The binder covers a patch of a Thalassospira response regulator where helices and loops bring together an exposed phenylalanine, a methionine and several isoleucines. Charged side chains ring this hydrophobic centre, and the target's C-terminal tail lies at one edge.

Target sequence: MPVGNDLLIVGVDDDPKSLVLLKRIVESGGFSFQGVSSGKDLLKLLKTKRPRIILMDIMMPDMNGFETAINVRTQFPDLSCAIIYVTARQGEEDLRGGVAAGGNDFVLKPINREKLMSRIEKWVGRAHTIKTAI

Starting minibinder, 64 residues: SEERKKELAERYVQILREHSEFFSKWLERAIEEGGSIEEIEEIIEMFVRTVRAIIEAYKKRLKQ

Here is the predicted structure of the unmutated complex.
Amino acid sequence: MPVGNDLLIVGVDDDPKSLVLLKRIVESGGFSFQGVSSGKDLLKLLKTKRPRIILMDIMMPDMNGFETAINVRTQFPDLSCAIIYVTARQGEEDLRGGVAAGGNDFVLKPINREKLMSRIEKWVGRAHTIKTAI
Amino acid sequence: SEERKKELAERYVQILREHSEFFSKWLERAIEEGGSIEEIEEIIEMFVRTVRAIIEAYKKRLKQ
Repeated sequence: MPVGNDLLIVGVDDDPKSLVLLKRIVESGGFSFQGVSSGKDLLKLLKTKRPRIILMDIMMPDMNGFETAINVRTQFPDLSCAIIYVTARQGEEDLRGGVAAGGNDFVLKPINREKLMSRIEKWVGRAHTIKTAI
Repeated sequence: SEERKKELAERYVQILREHSEFFSKWLERAIEEGGSIEEIEEIIEMFVRTVRAIIEAYKKRLKQ
């Protein structure tokens, strides 16, 4: 089962310090990383890139992470990628158990490398079972 | 076709139902934990904007 350098993970966060941290963690795990600063920039990127995983900040101005995920699923229905929300909110267990808006999972800020990589590897292995069309 | 339109509508009704349940639980927990008025307003605004996005997605799919 090849996993590795050809797998693209995209991070979406309006805070550049968050994108730097995500890049460092993701690349240390052997994956390629590209960051964008908004949901609109993500949608533009997806016209030419097909990431395996999107790490999606929820609290973004203009287009929040839930709005962004819905647009990804409706505009790119054949894109088989996992969306993992990144959130500072308490009570994240309910978000995990019933993630809606086209998302698949979440991870809590501040980002823990081991927890984030565990989520990434989970969804890399499940790419063919993701039900993504809305 | 009418069958495809019915299937699309059923799919979007289910998506709306799931989102309503998700946001209701999130809002309820925020209130129970003593969330500020600003936090509660933020959650409600996110819910409203997300519902609008779902409706716009449905409209776009219906026109295809």

Every structure here, and every gain, loss or tie, is a computed estimate rather than a measurement.

In the starting model, the binder's second helix lays M46, T50, A53 and I54 across target I58, M59, F66 and I70. Its first helix adds F22 and F23 against target F66, and holds the tail residue I134 with R11, Y12 and I15. Salt bridges reach target E67, R89 and D94. Each candidate is made from the template, the best design so far, and changed positions always belong to the binder.

The first candidate changes E to L at position 42 and R to K at position 61, both in the second helix. E42 rests on target M59 and pairs with R89, while R61 hydrogen-bonds to the backbone of target I134. Predicted binding is about the same, and the template stays. L42 keeps the M59 contact, K61 only grazes the tail, and binder E33 takes over the pairing with R89, which may offset the loss.

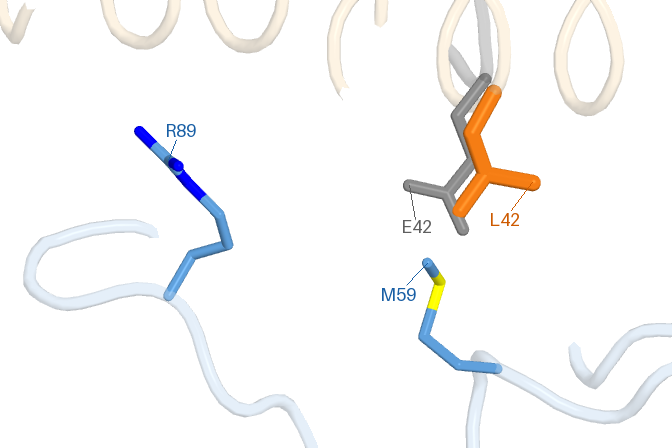
E to L at position 42 beside target M59 and R89, with the old side chain gray, the new one orange and target residues blue. Only one of the repeated predictions is pictured each time, with dashes for its possible hydrogen bonds; the discussion ignores those that don't recur across predictions.

Next come E to F at position 18, F to W at 22, T to V at 50 and A to I at 53. E18 has no steady partner, F22 touches target F66 and L95, T50 touches F66, and A53 touches E67 and I70. The modelled interaction gets weaker. The binder cannot be placed reliably, so crowding by the larger side chains is only a guess.

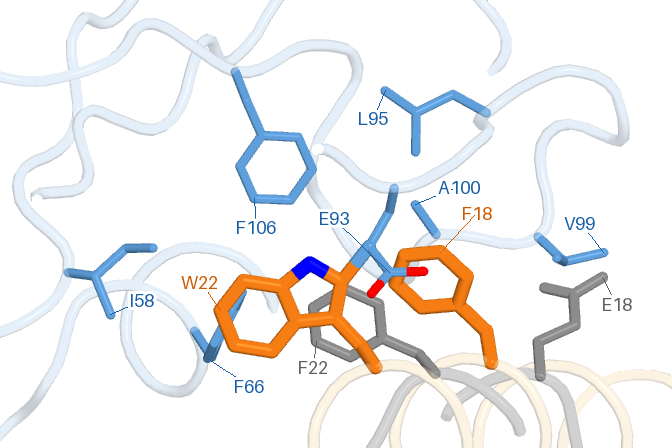
F to W at position 22 and E to F at 18, with target F66, L95 and A100.

Another candidate pairs E to L at position 33 with E to Y at position 39. E33 brushes target Q90, and E39 forms a salt bridge with target R89. The prediction is essentially unchanged, and neither change is kept. L33 stays marginal, while Y39 lies against target M59, perhaps trading the charge pair for packing of similar value.

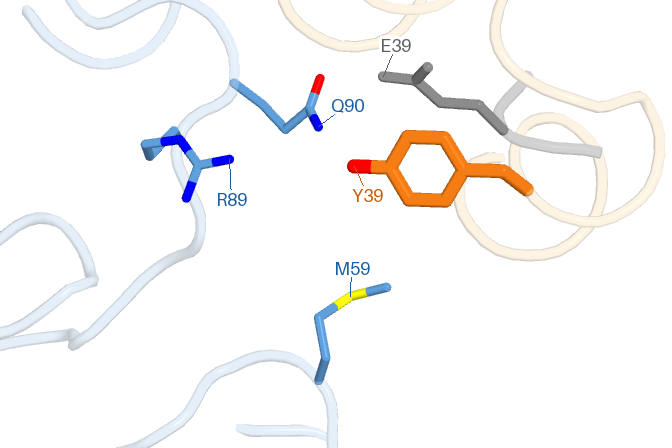
E to Y at position 39, with target M59, R89 and Q90.

E to D at position 39 shortens that same partner of target R89, and A to L at position 57 enlarges a residue resting on target T74. This candidate is predicted to bind worse. D39 loses steady contact, probably for lack of reach, and L57 touches target T74 and I134. The uncompensated salt bridge or the extra bulk could be responsible.

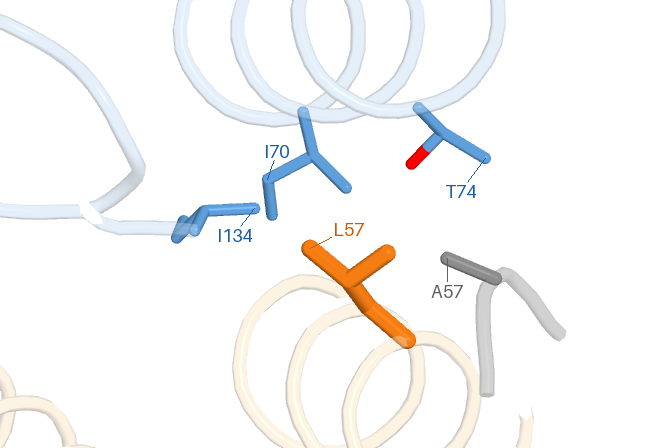
A to L at position 57, with target I70, T74 and I134.

In the first helix, H to V at position 19 comes with E to K at position 28. H19 skims target A100 and A101, and E28 has no lasting contact. Modelled binding holds level, so the template stands. V19 settles on both alanines and binder W26 gains target Q90, but these small contacts apparently add little. K28 remains off the interface.

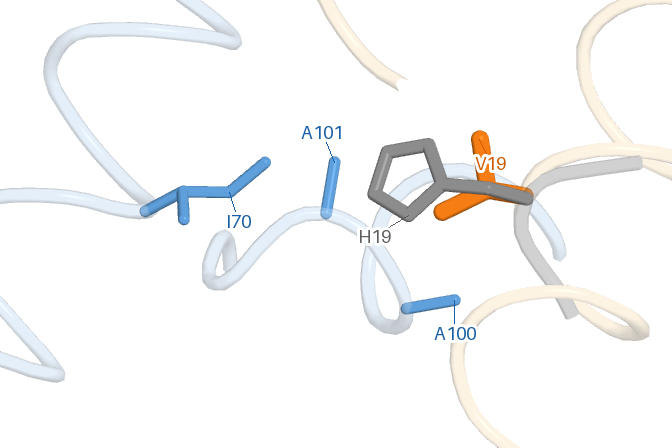
H to V at position 19, with target I70, A100 and A101.

The next candidate changes R to F at position 29, M to Y at 46, R to N at 49 and T to Y at 50. On the target, R29 touches G91 and pairs with D94, M46 nestles among I58, M59, N64 and F66, R49 holds E67 and the D62 backbone, and T50 meets F66. Predicted binding is much worse, and no dependable bound arrangement emerges. Two tyrosines may be too bulky for the centre, though the removal of both arginines could also contribute.

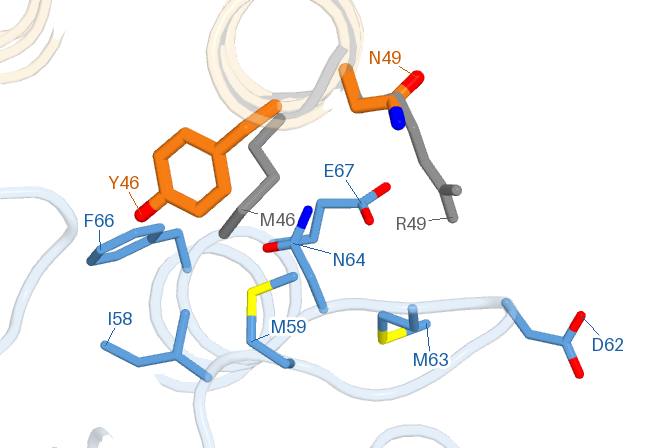
M to Y at position 46 and R to N at 49, overlaid on the template's pose near target M59, D62, F66 and E67.

R to H at position 49 and T to Q at position 50 again alter the residues facing target D62, E67 and F66. The modelled interaction gets much weaker, with the binder's placement uncertain. Histidine lacks arginine's reach and reliable charge, and a long polar glutamine plausibly suits the F66 ring less than compact threonine does.

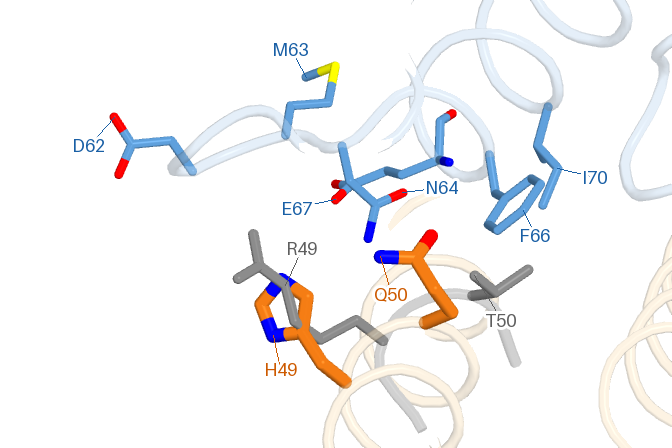
T to Q at position 50 and R to H at 49, with target D62, F66, E67 and I70.

E to K at position 42 reverses the charge beside target M59 and R89, while I to L at position 54 reshapes a contact with target I70. The candidate is predicted to bind better and becomes the template. L54 still meets I70, K42 has no steady partner, and binder R29 slips off target G91. The contacts do not explain the gain, although both new residues generally favor helices.

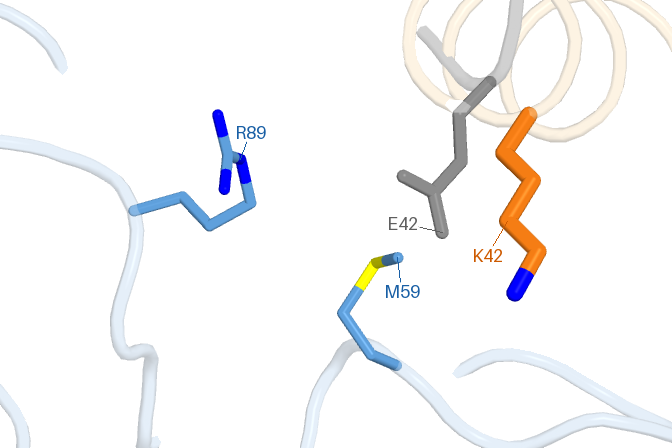
E to K at position 42, with target M59 and R89.

On this template, H to S at position 19 replaces a ring now lying against target F66, and E to K at position 56 alters a residue without steady contact. Binding is predicted to be worse. S19 hydrogen-bonds to the backbone of target A101, K56 stays free, binder R61 gains packing on target I134, and binder A53 leaves target E67. The new hydrogen bond may not repay the cost of putting a small polar group on a nonpolar surface.

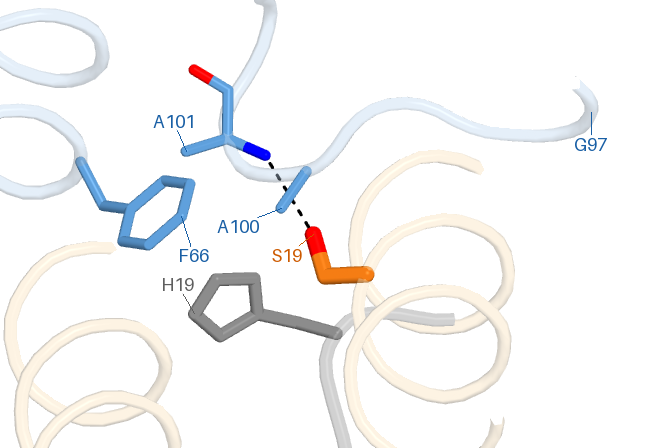
H to S at position 19, with target F66, A100 and A101.

F to R at position 22 is combined with R to H at position 49. F22 sits against target F66, L95 and G98, and R49 holds target D62 and E67. The modelled interaction weakens. R22 pairs with target E92 and bonds to the G98 backbone but leaves F66, while H49 merely rests on E67. Binder H19 and W26 also gain contacts, so more contacts need not mean a better prediction; partly burying arginine's charge may be costly.

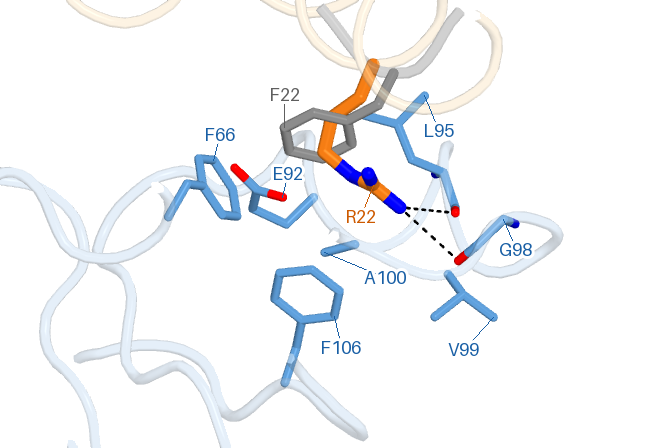
F to R at position 22, with target F66, E92, L95 and G98.

E to P at position 39 and R to P at position 61 replace the partners of target R89 and the I134 backbone. This candidate is predicted to bind much worse, and the model finds no trustworthy placement. Proline lacks the backbone hydrogen that helices use for bonding, so it may distort the second helix as well as remove those contacts.

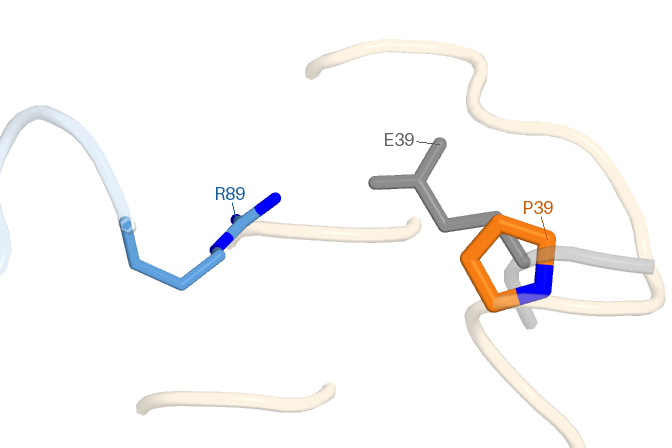
E to P at position 39, with target R89.

R to N at position 49 returns, now with K to I at position 60. R49 bonds to target D62 and E67, while K60 hardly reaches target T74 and Q75. The modelled interaction gets stronger, and both changes enter the template. N49 keeps only packing against E67, binder E39 loses its salt bridge to target R89, and I60 settles on T74. A branched hydrocarbon suits threonine's methyl group, which may outweigh the lost polar bonds.

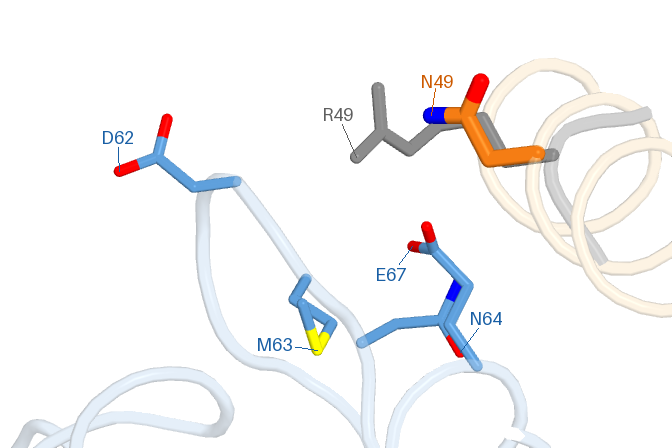
R to N at position 49, with target D62, N64 and E67.

The following candidate has Y to A at position 12 and K to S at position 42. Y12 lies against target I134 and bonds to its backbone, and K42 now leans on target M59. Predicted binding gets worse. Both shorter residues largely lose contact, and binder I15 leaves target A101 and I134, although binder R11 gains a bond to the target's A133 backbone. Reduced packing at both sites is a likely cause.

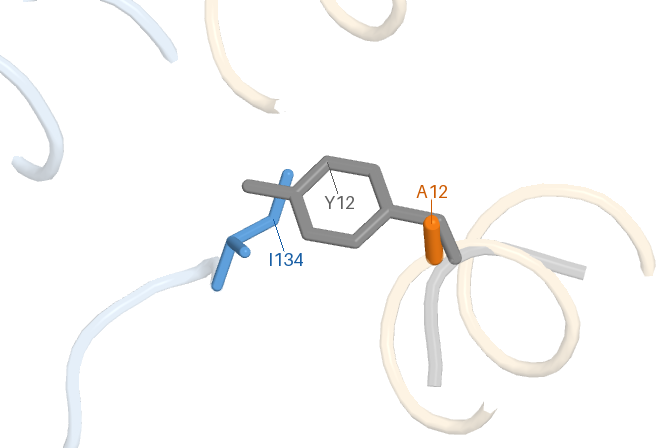
Y to A at position 12, with target I134.

Y to R at position 12 alters the same tail contact, and H to R at position 19 replaces a residue touching target F66 and A101. The result is a much weaker modelled interaction, with no reliable structure. Long, charged side chains probably fit poorly against these largely nonpolar partners.

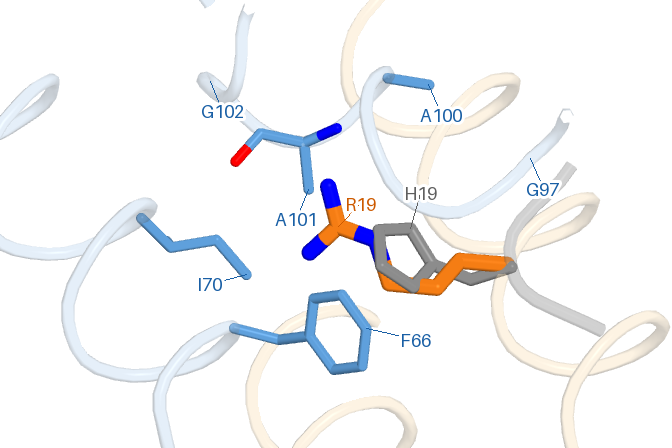
H to R at position 19, overlaid on the template's pose near target F66, I70, A100 and A101.

R to V at position 29 and K to N at position 42 change a salt bridge partner of target D94 and a neighbour of target M59. The pair is predicted to bind worse. V29 only brushes target R89, and N42 makes no steady contact, suggesting that both are too short to replace what is lost.

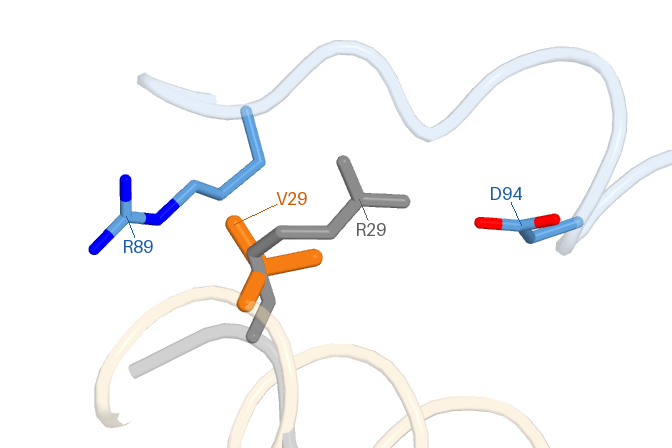
R to V at position 29, with target R89 and D94.

W to Y at position 26 comes with E to R at position 28. W26 spans target I58, M59 and R89, whereas E28 has no regular partner. Predicted binding is better, making this the template. Y26 keeps only R89, and R28 stays free. Binder F22 gains target Q90, binder A30 and E39 engage target R89, and binder K42 and A57 lose their packing. The smaller ring may let the binder settle toward R89, though the charge reversal could matter too.

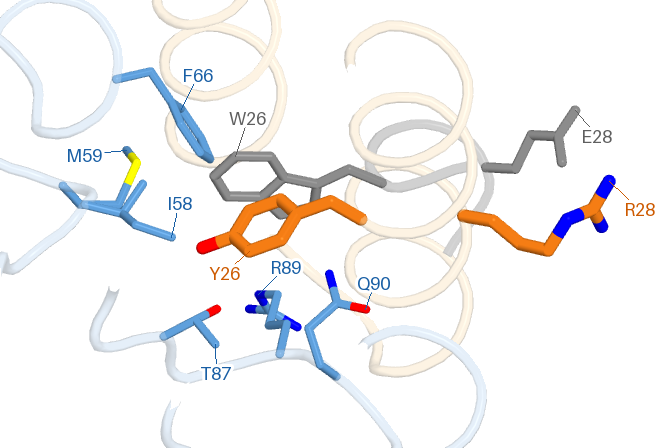
W to Y at position 26 and E to R at 28, with target I58, M59, R89 and Q90.

Next are Y to M at position 12, E to G at 21, F to M at 22 and A to L at 57. On the target, Y12 holds I134, E21 has no steady contact, F22 touches F66, Q90 and F106, and A57 skims I70, T74 and I134. The modelled interaction becomes much weaker. M12 keeps the tail packing without the hydrogen bond, M22 meets target F66 and G98, and L57 presses on the residues alanine skimmed. Binder N49 and A53 leave target E67, and binder A30 leaves target R89, so leucine may be wedging the second helix away.

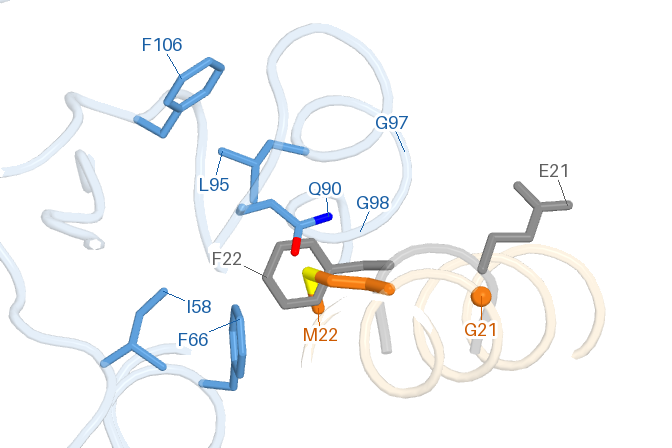
F to M at position 22 and E to G at 21, with target F66, Q90, G98 and F106.

Another candidate combines H to V at position 19, F to G at 22, Y to W at 26 and N to K at 49. On the target, H19 touches F66 and A100, F22 touches F66, Q90 and F106, Y26 meets R89, and N49 meets E67. It is predicted to bind better, and all four changes are kept. V19 and G22 make only glancing contact, W26 rests on target M59, and K49 lies against the oppositely charged E67. Binder I15, K25 and K42 gain target A133, E93 and M59 respectively, while binder Y12 and A30 lose their contacts. Removing the ring at 22 may let the first helix reseat, but no single change can be credited.

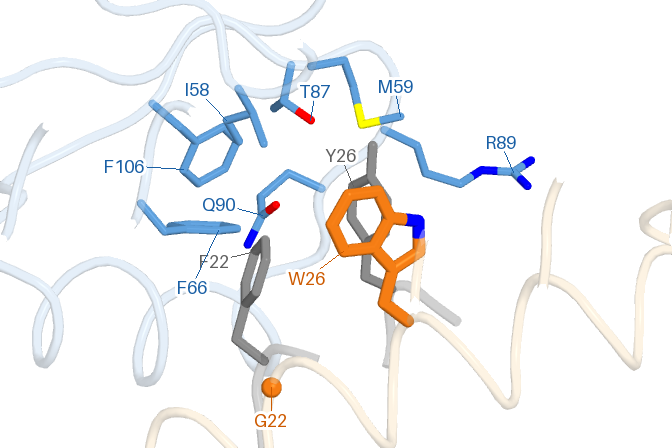
Y to W at position 26 and F to G at 22, with target M59, F66, R89 and F106.

E to D at position 33 shortens a residue now paired with target R89, and R to Y at position 61 replaces one now bonded to the backbone of target R73. The modelled interaction gets weaker, so the template stays. D33 loses contact, and Y61 lies on target T74 and I134. Binder R11 and Y12 take hold of I134 as R11 and I15 release target A133. The rearranged tail contacts apparently fail to make up for the lost bonds.

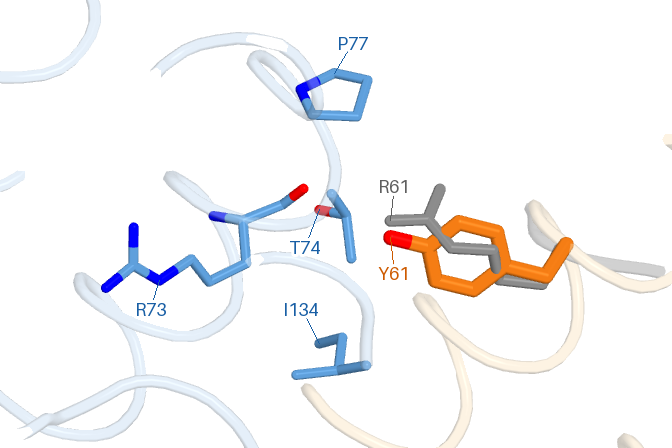
R to Y at position 61, with target R73, T74 and I134.

The best design overall therefore differs from the start by V19, G22, R28, K42, K49, L54 and I60. It is predicted to bind far better than the start, with a confidently modelled interface.

Final sequence: SEERKKELAERYVQILREVSEGFSKWLRRAIEEGGSIEEIEKIIEMFVKTVRALIEAYKIRLKQ

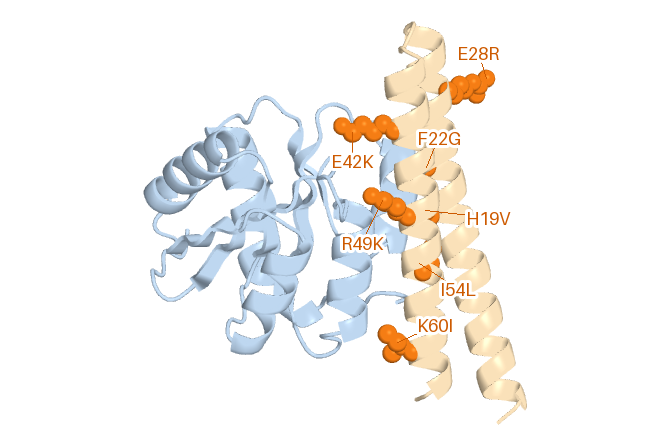
The final complex, with the target pale blue, the binder pale orange and side chains that differ from the start as orange spheres.

The predictions favor a binder that covers the target's hydrophobic centre with closely fitting side chains: flexible M46 among target I58, M59, N64 and F66, aromatic F23 and compact T50 on F66, and W26 on M59. Small binder A53 and A57 and hydrophobic I60 line the target helix carrying I70 and T74, while binder R11 and I15 hold the tail. At the rim, long charged residues are favored. Binder K25, R29 and E33 pair with target E93, D94 and R89, binder K42 and K49 lie on target M59 and E67, and binder R61 reaches the target's R73 backbone. Neither arginine at 49 nor a ring at 22 is required.

Because changes always come in groups, the cautions are inferences. The predictions disfavor replacing binder T50 or Y12, adding bulk at 46, 53 or 57, putting serine or arginine at 19, and introducing proline into the second helix. They also disfavor shortening a salt bridge partner at 29, 33 or 39 until it no longer reaches the target.